# Editing a helical minibinder against a DUF2975 protein

The target was a DUF2975 domain-containing protein from Sphingomonadales, or possibly one domain of it.

Target sequence: MPIATLTQLQEKSRSLQSLFSWLFGFGCFLLFSEMAYMPLKAVVLAGPGDVDAAWQTLGRTAVNALPSLALLAALWSARTLFRVLATGEVLTAASSTALGRVGDWLIVSAIFGLVLGPFGDKFDLLGTAYFGTLVTLTALGLAIRLLGRIHALAADIAADNRQII

Starting minibinder, 91 residues: KKKKKKKKKIKEELFDFFGPFLKKLIDKVEEELEDFLELLEELAEEDGDEEEEVFVELLSFPAKHFIPFFSVFLSDKLFLFFENFDDFFFD

Here is the predicted structure of the unmutated complex.
């Protein structure tokens, strides 16, 4: 029953859209509480002699948050993918673009981690594990990006076949 | 001393809430994603197109590894949040 299966697929897509929204919101909360709240509090409570140091700490924290922000963007792109799928647009340019964006943001996060990691205090103690994580993240991002390009090609072929006949 | 025990108890109660919440959320995502992939595979089989079946199999590997990666990421952030918990209290 293709119609019944498609309806179930759409229901699961809506559920996953909601779940990814929760993951995104929870991730934003944790990132804000760790990376923004404490430096901003330090700036507000700083005395005249400490203001410059507080601003430097805030700037350093903001730059160090870039890999995490890219991961949250990947999570939002996954949410967008399931929103598109919930409308029944399984083999379309919109779903192909959303899938490709998930891969793109994972690669961007890995690039930020590679560039910023040597200057970050959090990763110096686990250098091998840190680079292993970046390699894994890059591989996953490339795989998802490749699947997005294959999906886009399949969507183009399907559209052309319908137009021919 | 009484104040420190109450603060420690509140910290433990918050950790006991957010830890299982994150785990439940991740487990539910994994469950729904697995169900989604099964439905997608079933749809591909009904069409009888071998290329769609191969694409669904290729999709399963990255999809199954995406969620555990974020589980570790969020768990690390949650741990850091509670490591800095005492900075929110001024005694």
């Amino acid at each position: 029953m293709p119609i019944a299966t498609l309806t179930q697929l759409q229901e699961k897509s809506r559920s996953l859209q909601s779940l990814f929204s929760w993951l995104f919101g929870f991730g934003c909360f944790l990132l804000f509480s760790e990376m923004a709240y404490m430096p901003l509090k330090a700036v507000v409570l700083a005395g005249p002699g400490d203001v410059d140091a507080a601003w430097q700490t805030l700037g350093r924290t903001a730059v160090n948050a870039l890999p995490s922000l890219a991961l949250l963007a990947a999570l939002w792109s996954a949410r967008t993918l399931f929103r598109v799928l919930a409308t029944g647009e399984v083999l379309t340019a919109a779903s192909s673009t959303a899938l490709g964006r998930v891969g793109d943001w994972l690669i961007v996060s890995a690039i930020f981690g590679l560039v910023l990691g040597p200057f970050g205090d959090k990763f110096d103690l686990l250098g091998t594990a840190y680079f292993g994580t970046l390699v894994t993240l890059t591989a996953l991002g490339l795989a998802i990006r490749l699947l997005g390009r294959i999906h886009a090609l399949a969507a183009d072929i399907a559209a052309d076949n319908r137009q021919i006949i | 001393k009484k104040k420190k025990k109450k603060k420690k108890k509140i910290k433990e109660e918050l950790f006991d809430f957010f830890g299982p919440f994150l785990k439940k959320l991740i487990d539910k995502v994994e469950e729904e994603l697995e169900d989604f992939l099964e439905l997608l595979e079933e749809l591909a089989e009904e069409d009888g197109d071998e290329e769609e079946e191969v694409f669904v199999e290729l999709l399963s590997f990255p999809a199954k590894h995406f969620i555990p990666f974020f589980s570790v990421f969020l768990s690390d952030k949650l741990f850091l949040f509670f490591e800095n918990f005492d900075d929110f209290f001024f005694d």

All structures and binding outcomes described here were computed, not measured.

The starting design laid two helices against a largely helical, nonpolar surface. Along binder helix 1, F18, F21 and L22 gathered around target F26, and F36 rested among target L9, L16, F82 and L85. Between these patches, binder E32 and D35 formed salt bridges with target K12. On binder helix 2, F55, L59 and P62 lined target L147, while F66, F69, F70 and F73 covered a hydrophobic area that included target L71, L75 and L106. Binder K77 paired with target E34.

Each trial edited the best design so far, called the template, and was compared with it. Edits always refer to binder residues, and they were carried forward only when the variant ranked higher.

1. E46D left the ranking about the same. In helix 1, E46 had only brushed target M1, P2 and T5, and the shorter aspartate grazed P2 alone. Keeping the charge while trimming such a marginal contact probably changed little.

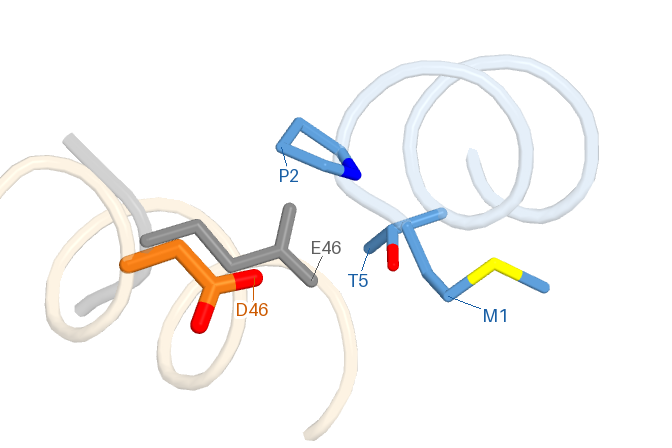
E46D near target M1, P2 and T5, with the old side chain gray, the new one orange and target residues blue. In every panel, a dashed line is a polar contact in that particular model; the discussion ignores those that don't recur across predictions.

2. F18P, L58S and F66M together ranked lower. In helix 1, proline gave up the contact of F18 with target F26. In helix 2, M66 kept target V102 and L106 and reached I144, but no longer lay against F20, L75, A78 or L140. S58 gained a hydrogen bond to target H151, while binder F55 and L59 came away from target L147. Losing aromatic surface and placing proline in a helix were both plausible costs, though the trial could not separate them.

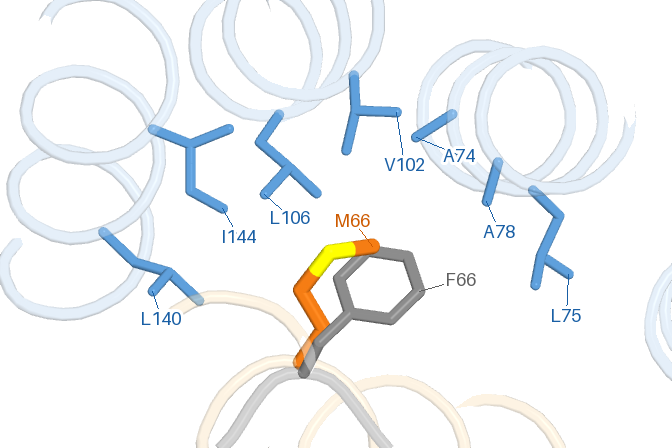
F66M among target A74, L75, A78, V102, L106, L140 and I144.

3. With L22D and F70I, the design ranked lower. D22 in helix 1 still met target F26, but set a charge against a nonpolar ring. I70 in helix 2 retained target L71 and L75 and exchanged L106 for L23. Elsewhere, binder F18 lost target F26 and binder L59 lost target L147. Either the poorly matched carboxylate or the smaller side chain at 70 could have contributed.

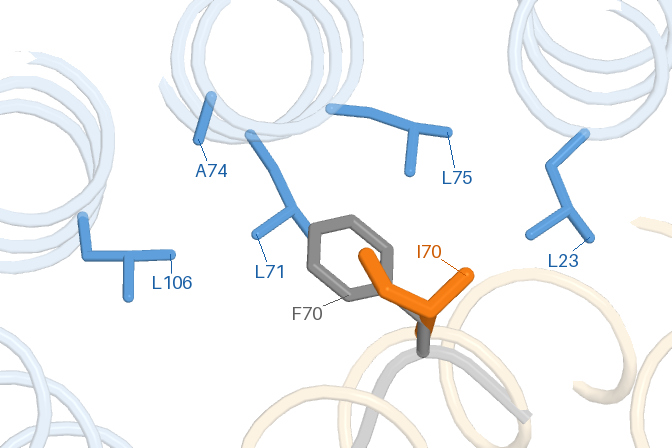
F70I beside target L23, L71, A74, L75 and L106.

4. V29T ranked higher and entered the template. V29 in helix 1 had lain against target L19 and L23, and threonine kept both while adding F20. Nearby, binder F21 gained target W22 and binder I26 gained target L23. Threonine has nearly the shape of valine, and no hydrogen bond to the target appeared for its hydroxyl, so the benefit may have come from a subtly better seating of the helix.

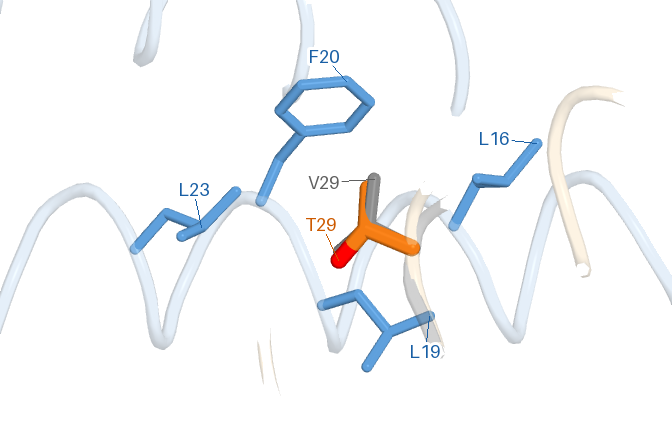
V29T with target L16, L19, F20 and L23.

5. I26V ranked far lower. I26 in helix 1 had touched target L23, and the variant could not be placed reliably on the target. Valine is only one carbon smaller, so the reach of isoleucine may have mattered, but that contact hardly explains so large a drop.

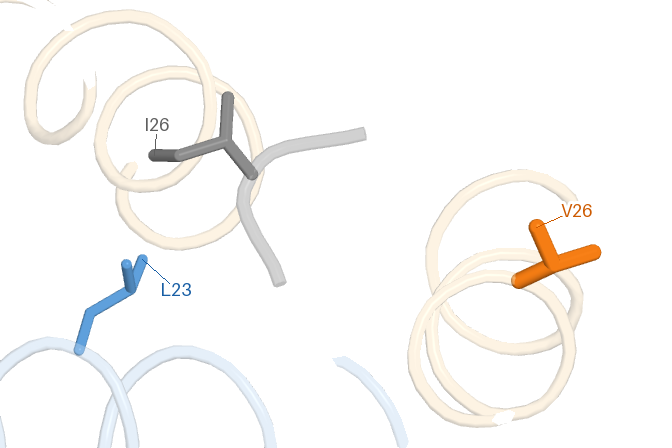
I26V beside target L23, with the variant laid onto the template's pose.

6. Combining L43M, L58T and I67V made no real difference to the rank. Position 43 in helix 1 moved from target P2 to M1. In helix 2, T58 added target I150 and H151 to its contact with L147, whereas V67 only skimmed target F20, against which isoleucine had rested. Binder F55 and L59 both lost target L147. Gains and losses may have cancelled, and none of the edits was kept.

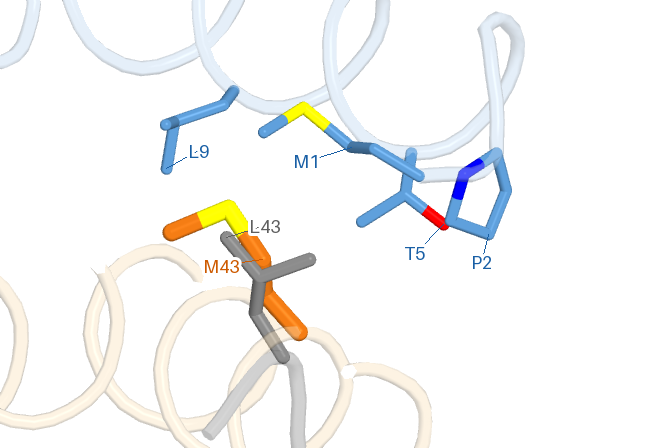
L43M near target M1, P2, T5 and L9.

7. The variant carrying L22I, E32L and L80F ranked far lower. In helix 1, I22 lost its hold on target F26. L32 stayed against target K12, L16 and L19, but had no charge with which to keep the K12 salt bridge. F80 in helix 2 met target E34 as leucine had. The contacts point toward the losses in helix 1, although no edit was isolated.

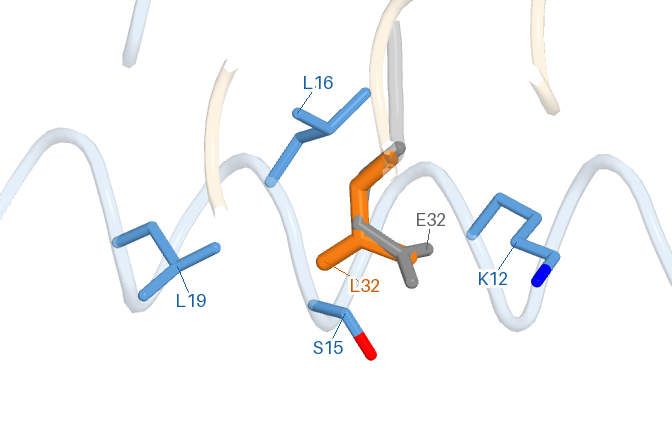
E32L facing target K12, S15, L16 and L19.

8. E32Y, L59K and F70W sent the design far lower in rank. No dependable pose emerged, leaving only the old contacts as a guide. Tyrosine removed the charge that had paired with target K12, lysine put a charge where leucine had met target L147, and tryptophan enlarged a ring fitted among target L71, L75 and L106. Any of these could have disrupted the interface.

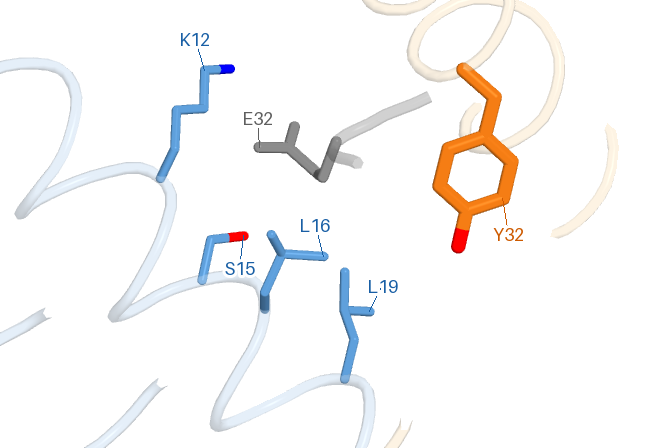
E32Y with target K12, S15, L16 and L19, the variant superimposed on the template's pose.

9. The pair I26L and D35S ranked far lower. In the template, these helix 1 positions had supplied a contact with target L23 and a salt bridge to target K12, respectively. The variant's placement was too uncertain to show new contacts. Taken with I26V, the result suggested that position 26 needs the particular shape of isoleucine, but the missing charge at 35 could also have been responsible.

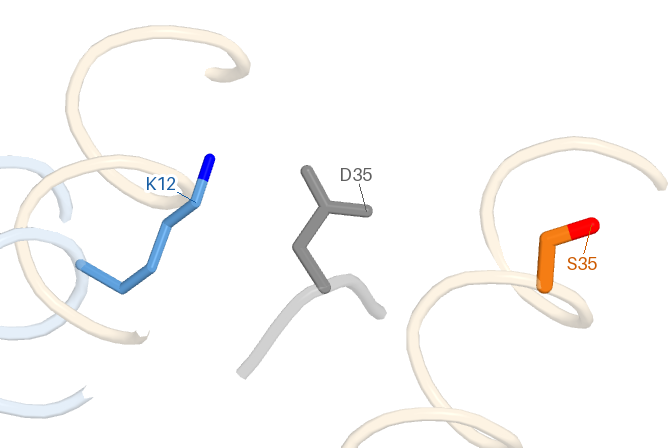
D35S beside target K12, with the variant overlaid on the template's pose.

10. L43M alone ranked level with the template and was not kept. Leucine had touched target P2, and methionine touched T5 instead. The flexible side chain apparently traded one contact at the edge of the interface for another of similar worth.

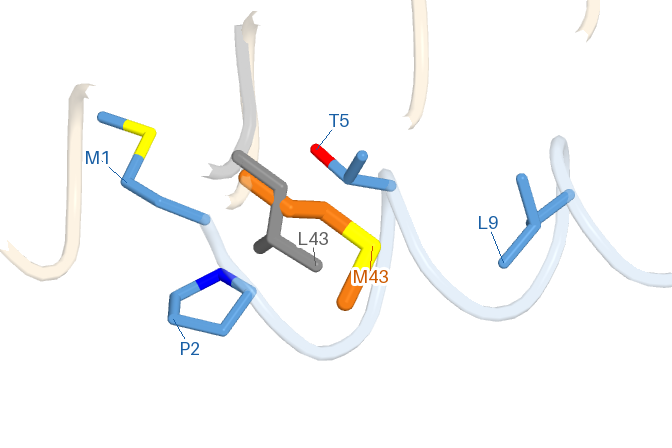
L43M alongside target M1, P2, T5 and L9.

11. L43M with F55Y ranked higher, and both edits joined the template. Y55 in helix 2 preserved the ring's packing against target L147 and I150 and added a hydrogen bond to target H151. M43 now spanned target M1, T5 and L9. Since L43M alone had changed little, the comparison pointed to F55Y, possibly in cooperation with methionine. Tyrosine plausibly suits this spot because a polar histidine borders the nonpolar patch.

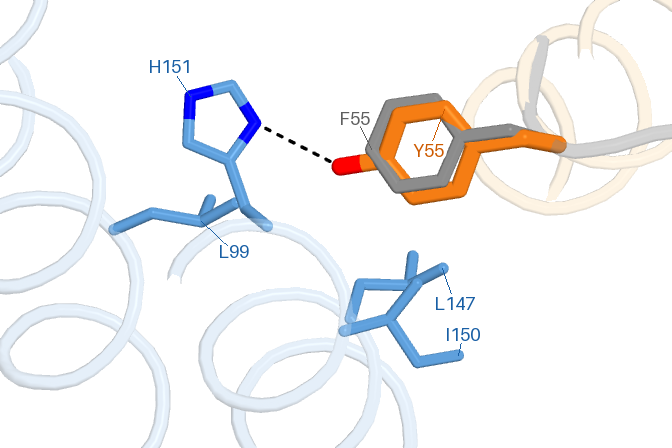
F55Y among target L99, L147, I150 and H151.

12. After L25M and D91Q, the design ranked far lower. L25 in helix 1 had nestled against target W22 and L23, while D91, at the binder's tip, had made no lasting contact. This makes the loss of leucine's branched shape the likelier cause, but with no trustworthy pose and no separate test, D91Q could not be excluded.

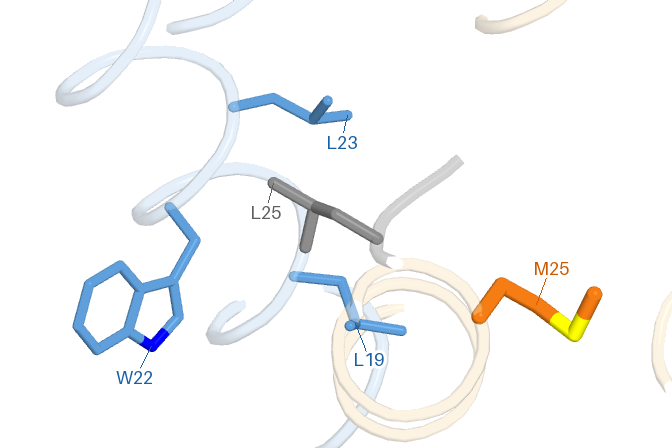
L25M near target L19, W22 and L23, with the variant laid onto the template's pose.

13. L59A ranked far lower. L59 in helix 2 had leaned on target L147, and the alanine variant found no convincing position on the target. A lone methyl group probably left a gap in the hydrophobic face. The L147 contact had vanished in trial 6 without a net penalty, so the bulk of leucine may also have supported the binder's own structure.

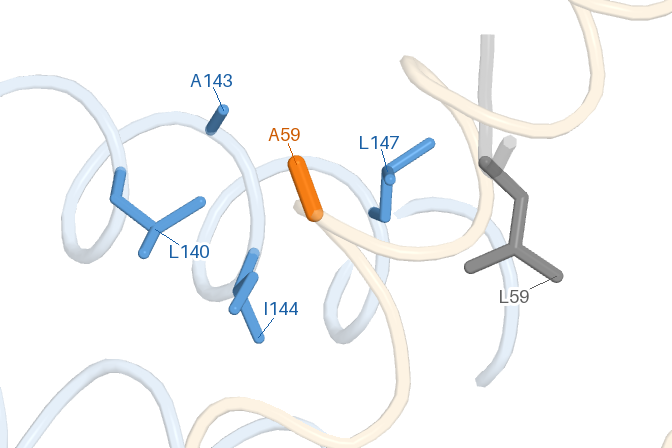
L59A with target L140, A143, I144 and L147, the variant superimposed on the template's pose.

14. L39I scarcely moved the ranking. Isoleucine met the same target residues from helix 1 as leucine had, namely Q8, L9 and K12, so this site seemed to accept either branching pattern. Binder E32 gained a hydrogen bond to target S15 without evident benefit, and the template stayed as it was.

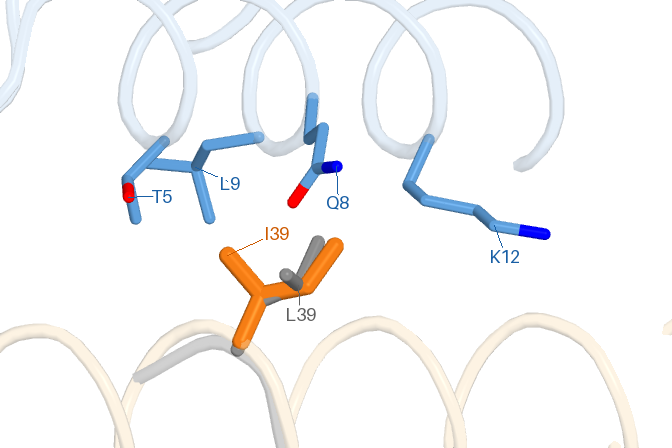
L39I beside target T5, Q8, L9 and K12.

15. K1H, L39I and L80I together ranked higher and were all kept. I80 in helix 2 settled against target E34, which leucine had only grazed. Position 1, in the binder's opening loop, made no stable target contact before or after. I39 kept its partners, and the bond from binder E32 to target S15 reappeared, but those features had not sufficed in trial 14. The gain therefore seemed to need K1H, L80I or both, with the contacts hinting at L80I.

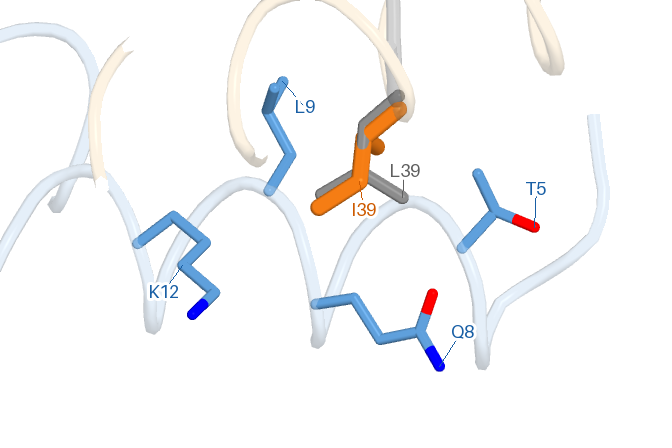
L39I with target T5, Q8, L9 and K12.

The best design came from trial 15 and carried K1H, V29T, L39I, L43M, F55Y and L80I. It ranked far higher than the start, and its interface was predicted with confidence.

Final sequence: HKKKKKKKKIKEELFDFFGPFLKKLIDKTEEELEDFLEILEEMAEEDGDEEEEVYVELLSFPAKHFIPFFSVFLSDKLFIFFENFDDFFFD

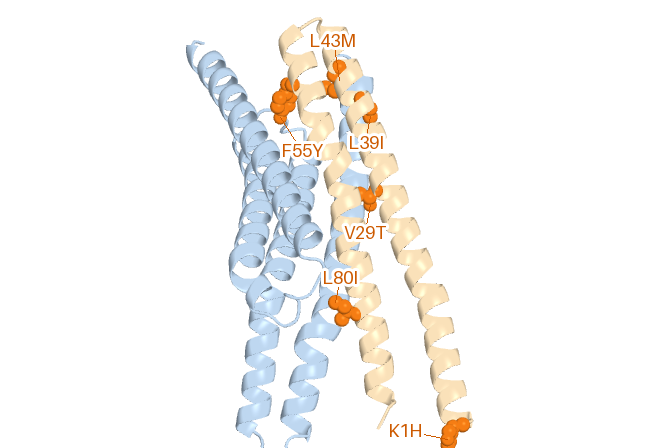
The whole final complex, with the target pale blue, the binder pale orange and side chains that differ from the start as orange spheres.

For this target, the predictions favor a long hydrophobic face with polar partners at specific points. On binder helix 1, that means aromatic F18 and F21 and aliphatic L22, L25 and I26 around target W22, L23 and F26. Further along, it means a compact threonine at 29, a large ring at 36, and nonpolar side chains at 39 and 43, where modest variation was tolerated. On binder helix 2, the predictions favor a full-sized leucine at 59 and retain phenylalanines at 66, 69, 70 and 73, with isoleucine at 80. The modelled polar anchors are acidic binder residues at 32 and 35 for target K12, tyrosine at 55 for target H151, and lysine at 77 for target E34.

The predictions argue most directly against shrinking binder I26 or L59. With less certainty, because the edits came in groups, they also disfavor replacing the phenylalanines at 18, 66 and 70, altering the leucines at 22 and 25, putting charges on the hydrophobic face, and removing the acids that pair with target K12.